Client: The target is a C-type lysozyme inhibitor domain-containing protein from Pseudoalteromonas, possibly just one domain of it: MTTSKALTTLPLFLIASCQATESDTNTVFKCYVDNPAPIYVVASKVGNTYALTHFEHPKLKLDIGSTADSVNKSSYHRALVSEHSMHFSYDENKVVISDYHSEELGTLTQEYSVTFTQGDNKQYWLCNDKSESTLPTIEDFD

The starting design is a 67-residue minibinder: QEEVLSEEQKNELRRMLRQIQMQEVYRRINPETPQGREQLREERREAMDIVERILEIIIRILRILRQ

What does the site look like?

Consultant: It is mostly a surface of strands, bordered by loops. On the binder's first helix, Q19 and Q23 hydrogen-bond to the target's backbone along K122, Y124 and L126, while R15, M22 and Y26 rest against that strand and R18 pairs with target E111. From the second helix, R41, R44 and R45 form salt bridges among the target's E83, E111 and E104. All structures and binding outcomes here are predictions, with no experimental measurements behind them.

Client: What happens with E8F, early in the first helix?

Consultant: Predicted affinity is about the same. Neither glutamate nor phenylalanine keeps steady contact with the target from here, although binder E12 now sits near the like-charged target D129. The starting design remains the incumbent, the design on which the next change is made.

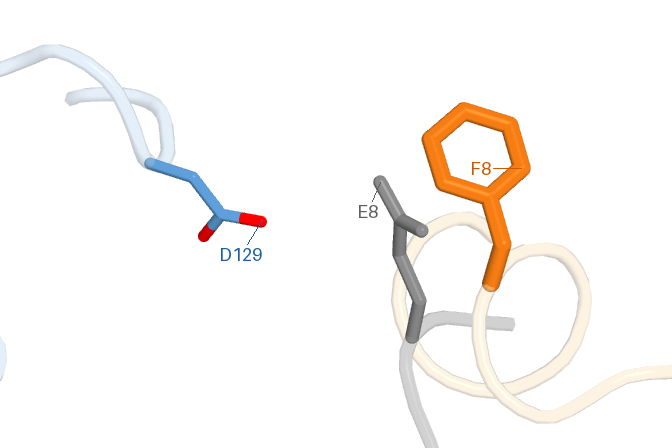
E8F is shown with target D129, with the old side chain gray, the new one orange and target residues blue. Only one of the repeated predictions is pictured each time, with dashes for its possible hydrogen bonds; the text goes by what most predictions agree on, which may be fewer bonds.

Client: And M48V, in the second helix?

Consultant: The modelled interface holds level, so M48 stays. Methionine lies against target Y100 and E111, whereas the shorter valine only grazes T107 and T109. Binder R18 gains contact with target L126, which may compensate.

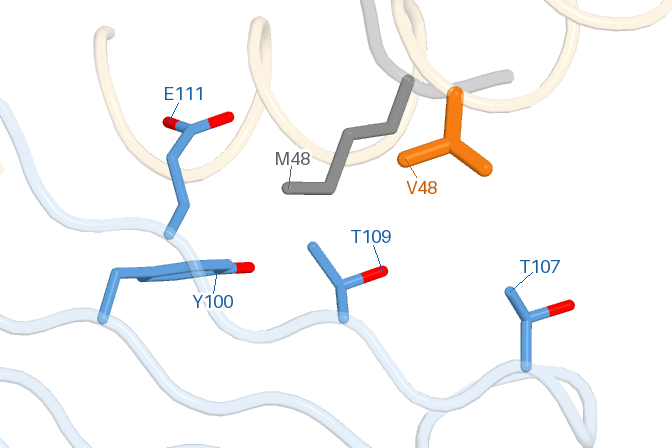
M48V is shown with target Y100, T107, T109 and E111.

Client: How about M22I, in the first helix?

Consultant: Predicted affinity is lower. Both side chains meet target Y124, but binder M48 loses its contact with target Y100. Isoleucine branches next to the backbone, and that shape may fit less easily against the tyrosine ring.

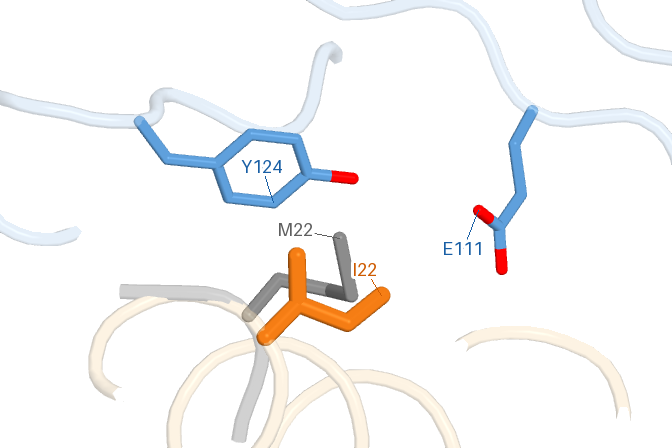
M22I appears with target E111 and Y124.

Client: What about R15Y/M22F/R41K, spanning both helices?

Consultant: The modelled interface deteriorates, and the binder cannot be placed reliably. In the incumbent, R15 leans on target L126, M22 on target Y124, and R41 on target Y76 while bridging to E83. Bulky rings and a shorter cation could disturb these contacts, but their effects cannot be separated.

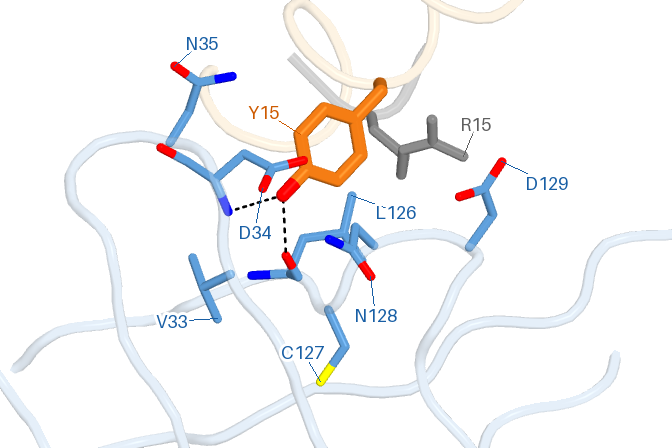
R15Y is drawn with target V33, D34, N35 and L126 through D129.

Client: How does R18L/R27Q/P31G fare, in the first helix and the following loop?

Consultant: Predicted affinity is far lower, with no dependable binding arrangement. Leucine cannot keep R18's salt bridge to target E111. Binder R27 and P31 only brush the target, though glycine may loosen the loop. No single change can be blamed.

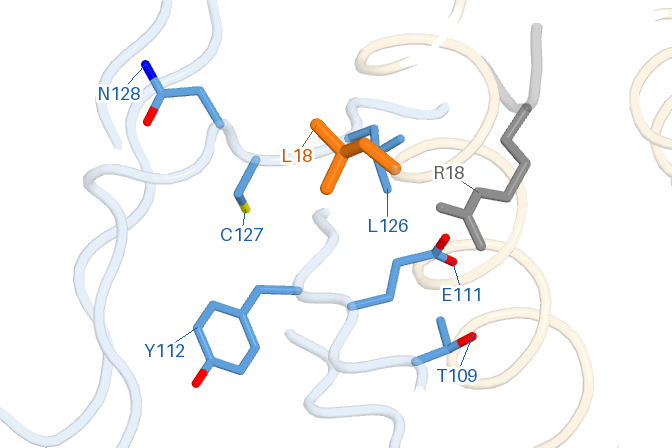
R18L is laid onto the earlier design's pose, with target T109, E111, Y112 and L126.

Client: And R27Q alone?

Consultant: The modelled interface improves, making this the incumbent. Arginine hardly reaches target K122, whereas glutamine hydrogen-bonds to its backbone. A neutral amide plausibly suits this spot better than a positive charge beside a lysine. That also suggests the previous round's loss involves the other changes.

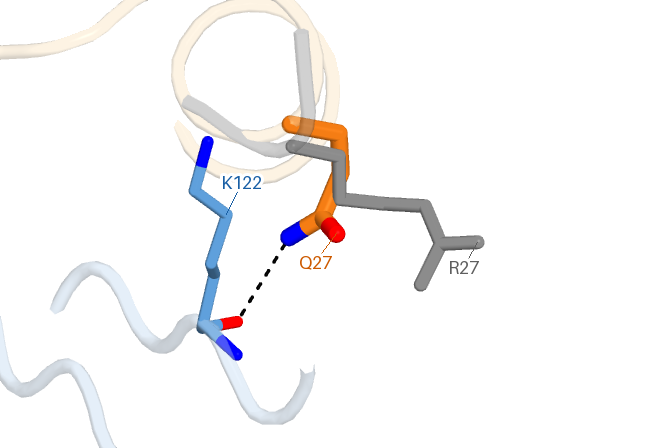
R27Q is shown with target K122.

Client: What does R18N/Q19L/Q23Y do, all in the first helix?

Consultant: It lowers predicted affinity sharply and leaves the pose uncertain. The incumbent's R18 pairs with target E111, and its Q19 and Q23 bond to the backbone of target K122, Y124 and L126. Asparagine lacks the charge, leucine's side chain cannot hydrogen-bond, and tyrosine is shaped very differently from glutamine, so several polar anchors probably go together.

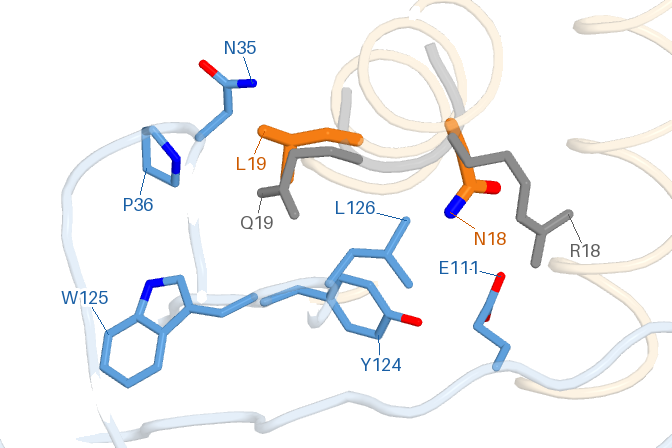
Q19L and R18N are laid onto the earlier design's pose, with target N35, E111, Y124 and L126.

Client: Back at position 22, what about M22L?

Consultant: Predicted affinity is essentially unchanged, and methionine stays. Leucine keeps the contact with target Y124, and binder R37 gains a hydrogen bond to target S98. Leucine branches farther out than isoleucine, which may be why it is tolerated.

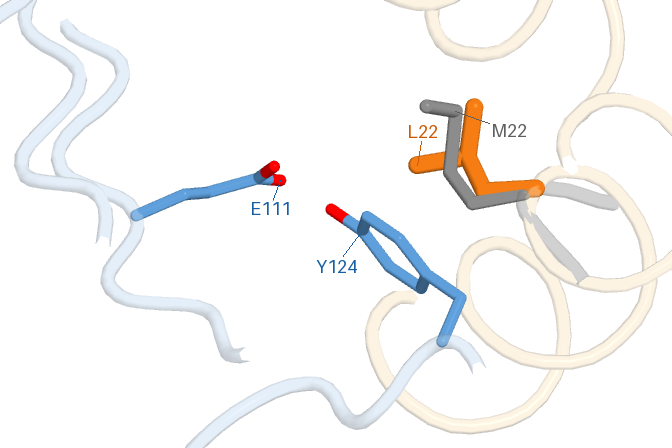
M22L appears with target E111 and Y124.

Client: And M22V/E32N/M48D, across both helices and the loop?

Consultant: The modelled interface deteriorates badly, and no trustworthy pose emerges. In the incumbent, M22 meets target Y124, M48 meets target T109, and E32 only skims the surface. Replacing the methionines with a short branched residue and an acid may cost nonpolar contact, but this round isolates neither.

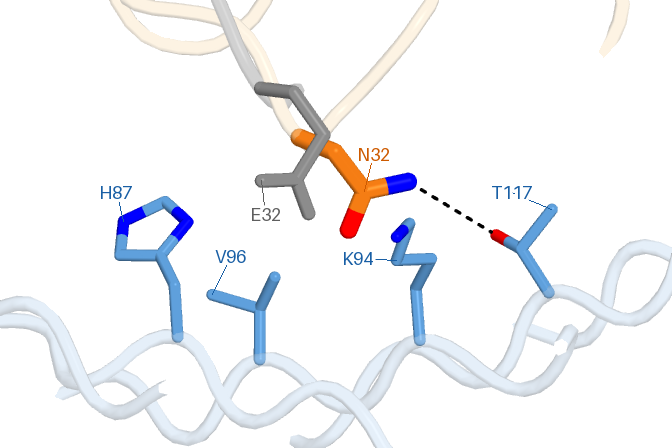
E32N is drawn with target H87, K94, V96 and T117.

Client: What does M22F do by itself?

Consultant: Predicted affinity is lower. Phenylalanine still touches target Y124, but binder Q19 loses contact with target N35. The rigid ring may be too bulky to let the helix settle as before.

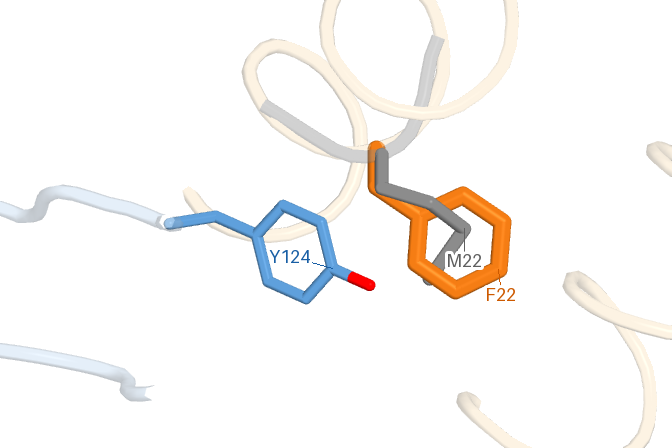
M22F is shown with target Y124.

Client: How about Y26I, a turn farther along?

Consultant: Predicted affinity is higher, so I26 joins Q27 in the incumbent. Isoleucine keeps tyrosine's contacts with target T115, K122 and Y124, giving up Q123 and a hydrogen bond to T117. Binder P31 now settles against target T115, though binder Q19 leaves target N35. The smaller side chain may let the loop approach more closely.

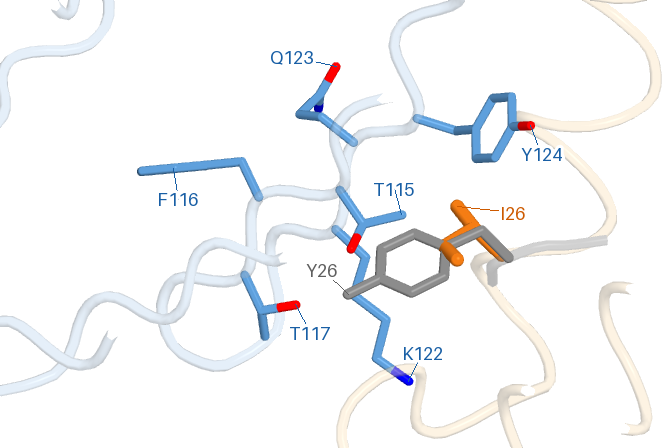
Y26I appears with target T115 through T117 and K122 through Y124.

Client: And R44I, in the second helix?

Consultant: The modelled interface deteriorates severely. Arginine lies along target Y100, pairs with E111 and hydrogen-bonds to Y124, while isoleucine merely rests on Y124. The binder shifts, gaining contacts around target K122 and K94 but losing its R18 salt bridge and Q19's bonds to the target backbone. R44 therefore seems to help position both helices.

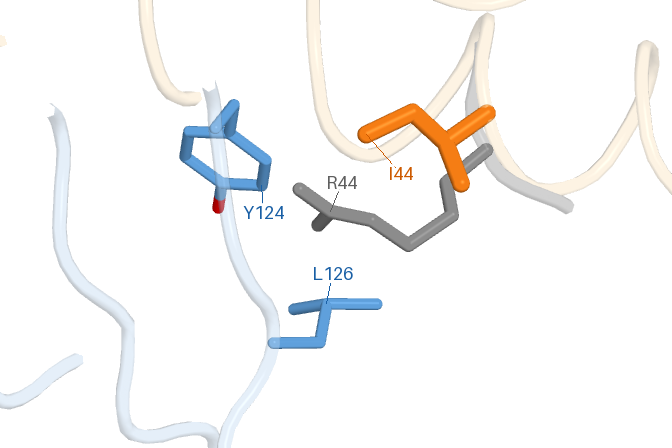
R44I is shown with target Y124 and L126, with the old binder laid onto the new pose.

Client: What about M16E, in the first helix?

Consultant: There is no real change in predicted affinity, and the incumbent stands. Either residue only brushes target N35, which suggests a peripheral position. Binder Q19 regains contact with that asparagine, to no evident benefit.

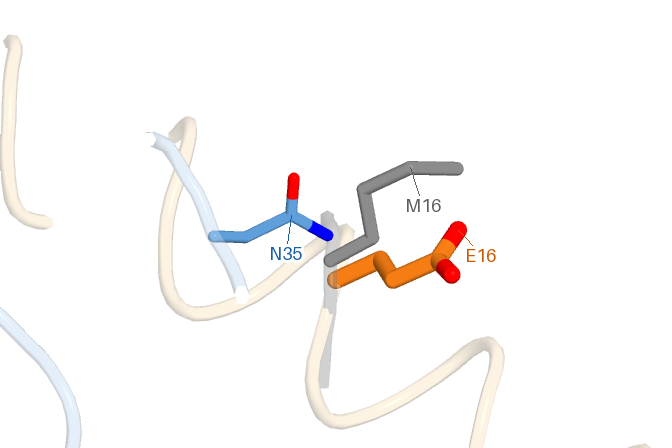
M16E is drawn with target N35.

Client: How does R18F/E32S/R45Y turn out?

Consultant: The modelled interface improves, and all three changes enter the incumbent. F18 trades the salt bridge with target E111 for close contact with L108 and E111. In the loop, S32 touches target K94 as glutamate does. On the second helix, Y45 replaces a salt bridge to target E104 with hydrogen bonds to R78 and E104, and lies against T107. Binder M48 also nestles against target G106, T107 and L108. Fuller coverage of that target loop may explain the gain, but the credit belongs to the combination.

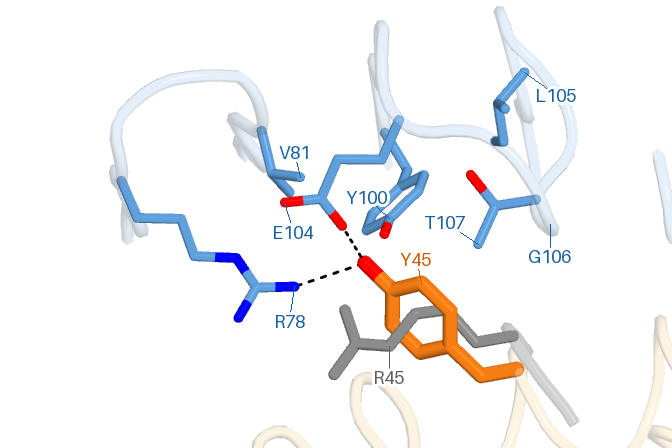
R45Y appears with target R78, V81, Y100 and E104 through T107.

Client: And M48L on that background?

Consultant: Predicted affinity stays about level, so methionine is kept. Leucine holds target T107 but lets go of G106 and L108. New contacts from binder R37 to target V96 and binder Y45 to target E104 may offset that.

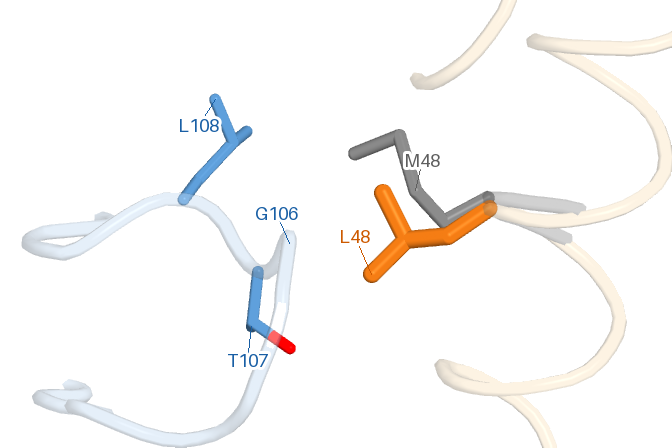
M48L is shown with target G106, T107 and L108.

Client: What about F18R/I26A/Q27L, in the first helix?

Consultant: Predicted affinity is much lower, and the binder's placement becomes unreliable. The changes remove F18's ring from target L108 and E111, shorten I26 where it meets target T115, K122 and Y124, and delete the Q27 amide that bonds to target K122. Arginine at 18 is compatible with earlier poses, so the other changes are suspects, though neither is isolated.

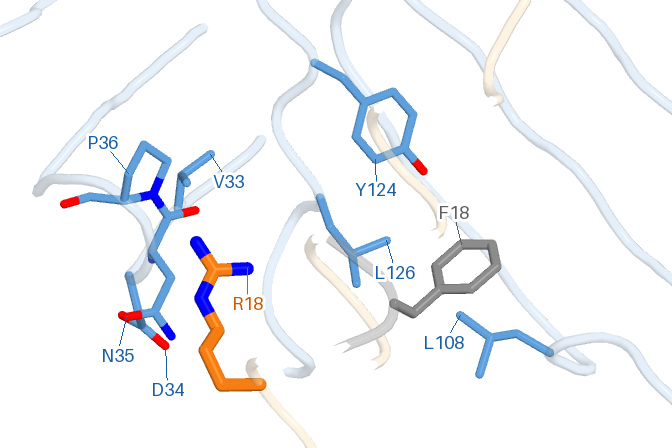
F18R is laid onto the earlier design's pose, with target V33 through P36, L108, Y124 and L126.

Client: And R41E, in the second helix?

Consultant: The modelled interface deteriorates. Glutamate keeps contact with target Y76 and Y100, adds V81, and swaps the salt bridge with E83 for one with R78. Binder S32 gains a backbone hydrogen bond to target H87, but binder Y45 and M48 lose target T107, and M48 also loses L108. The new pairing may draw the helix away from that loop.

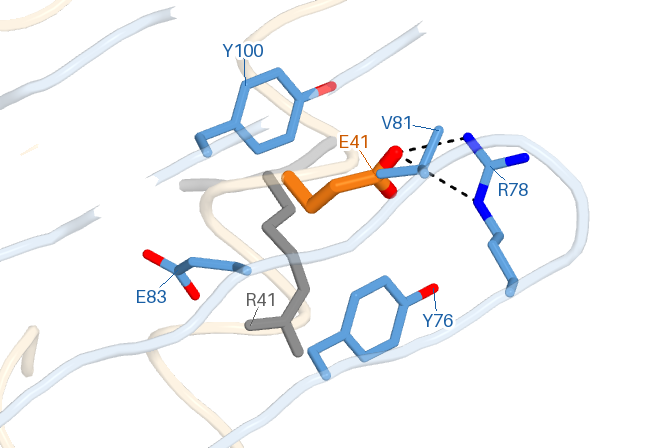
R41E is drawn with target Y76, R78, V81, E83 and Y100.

Client: Which design comes out best overall?

Consultant: The one carrying R18F/Y26I/Q27 in place of R27 together with E32S/R45Y, written in full as R18F/Y26I/R27Q/E32S/R45Y. Its interface is confidently modelled, and its predicted affinity is far higher than the start's: QEEVLSEEQKNELRRMLFQIQMQEVIQRINPSTPQGREQLREERYEAMDIVERILEIIIRILRILRQ

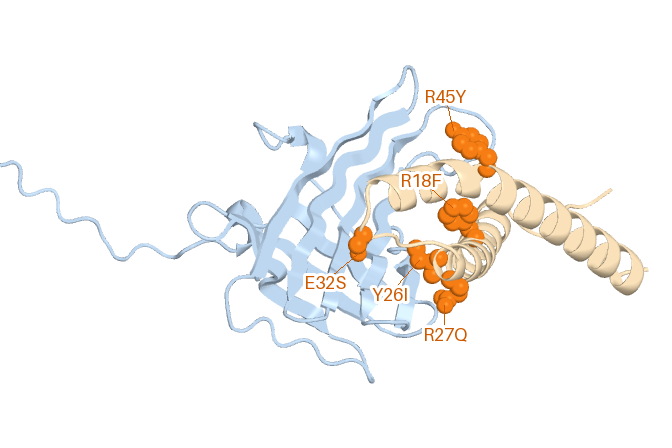
The whole final complex is shown with the target pale blue, the binder pale orange and side chains that differ from the start as orange spheres.

Client: So what does this target want from a binder?

Consultant: The predictions favor a first helix that offers glutamines at 19, 23 and 27 to the target's backbone from K122 to Y124, although only Q27 is examined alone. Beside them, they favor a compact hydrophobic residue at 26, such as isoleucine, and methionine or leucine at 22 against target Y124.

On the second helix, they favor arginines at 41 and 44, whose long chains lie along target tyrosines while reaching E83 and E111. Aromatics at binder positions 18 and 45 are favored as a set with S32, and join methionine or leucine at 48 around the target's E104 to L108 loop. Binder positions 8 and 16 appear to matter little.

The predictions argue against isoleucine or phenylalanine at 22, reversing the charge at 41, removing several polar anchors at once and, most strongly among single changes, replacing R44 with a shorter nonpolar residue such as isoleucine.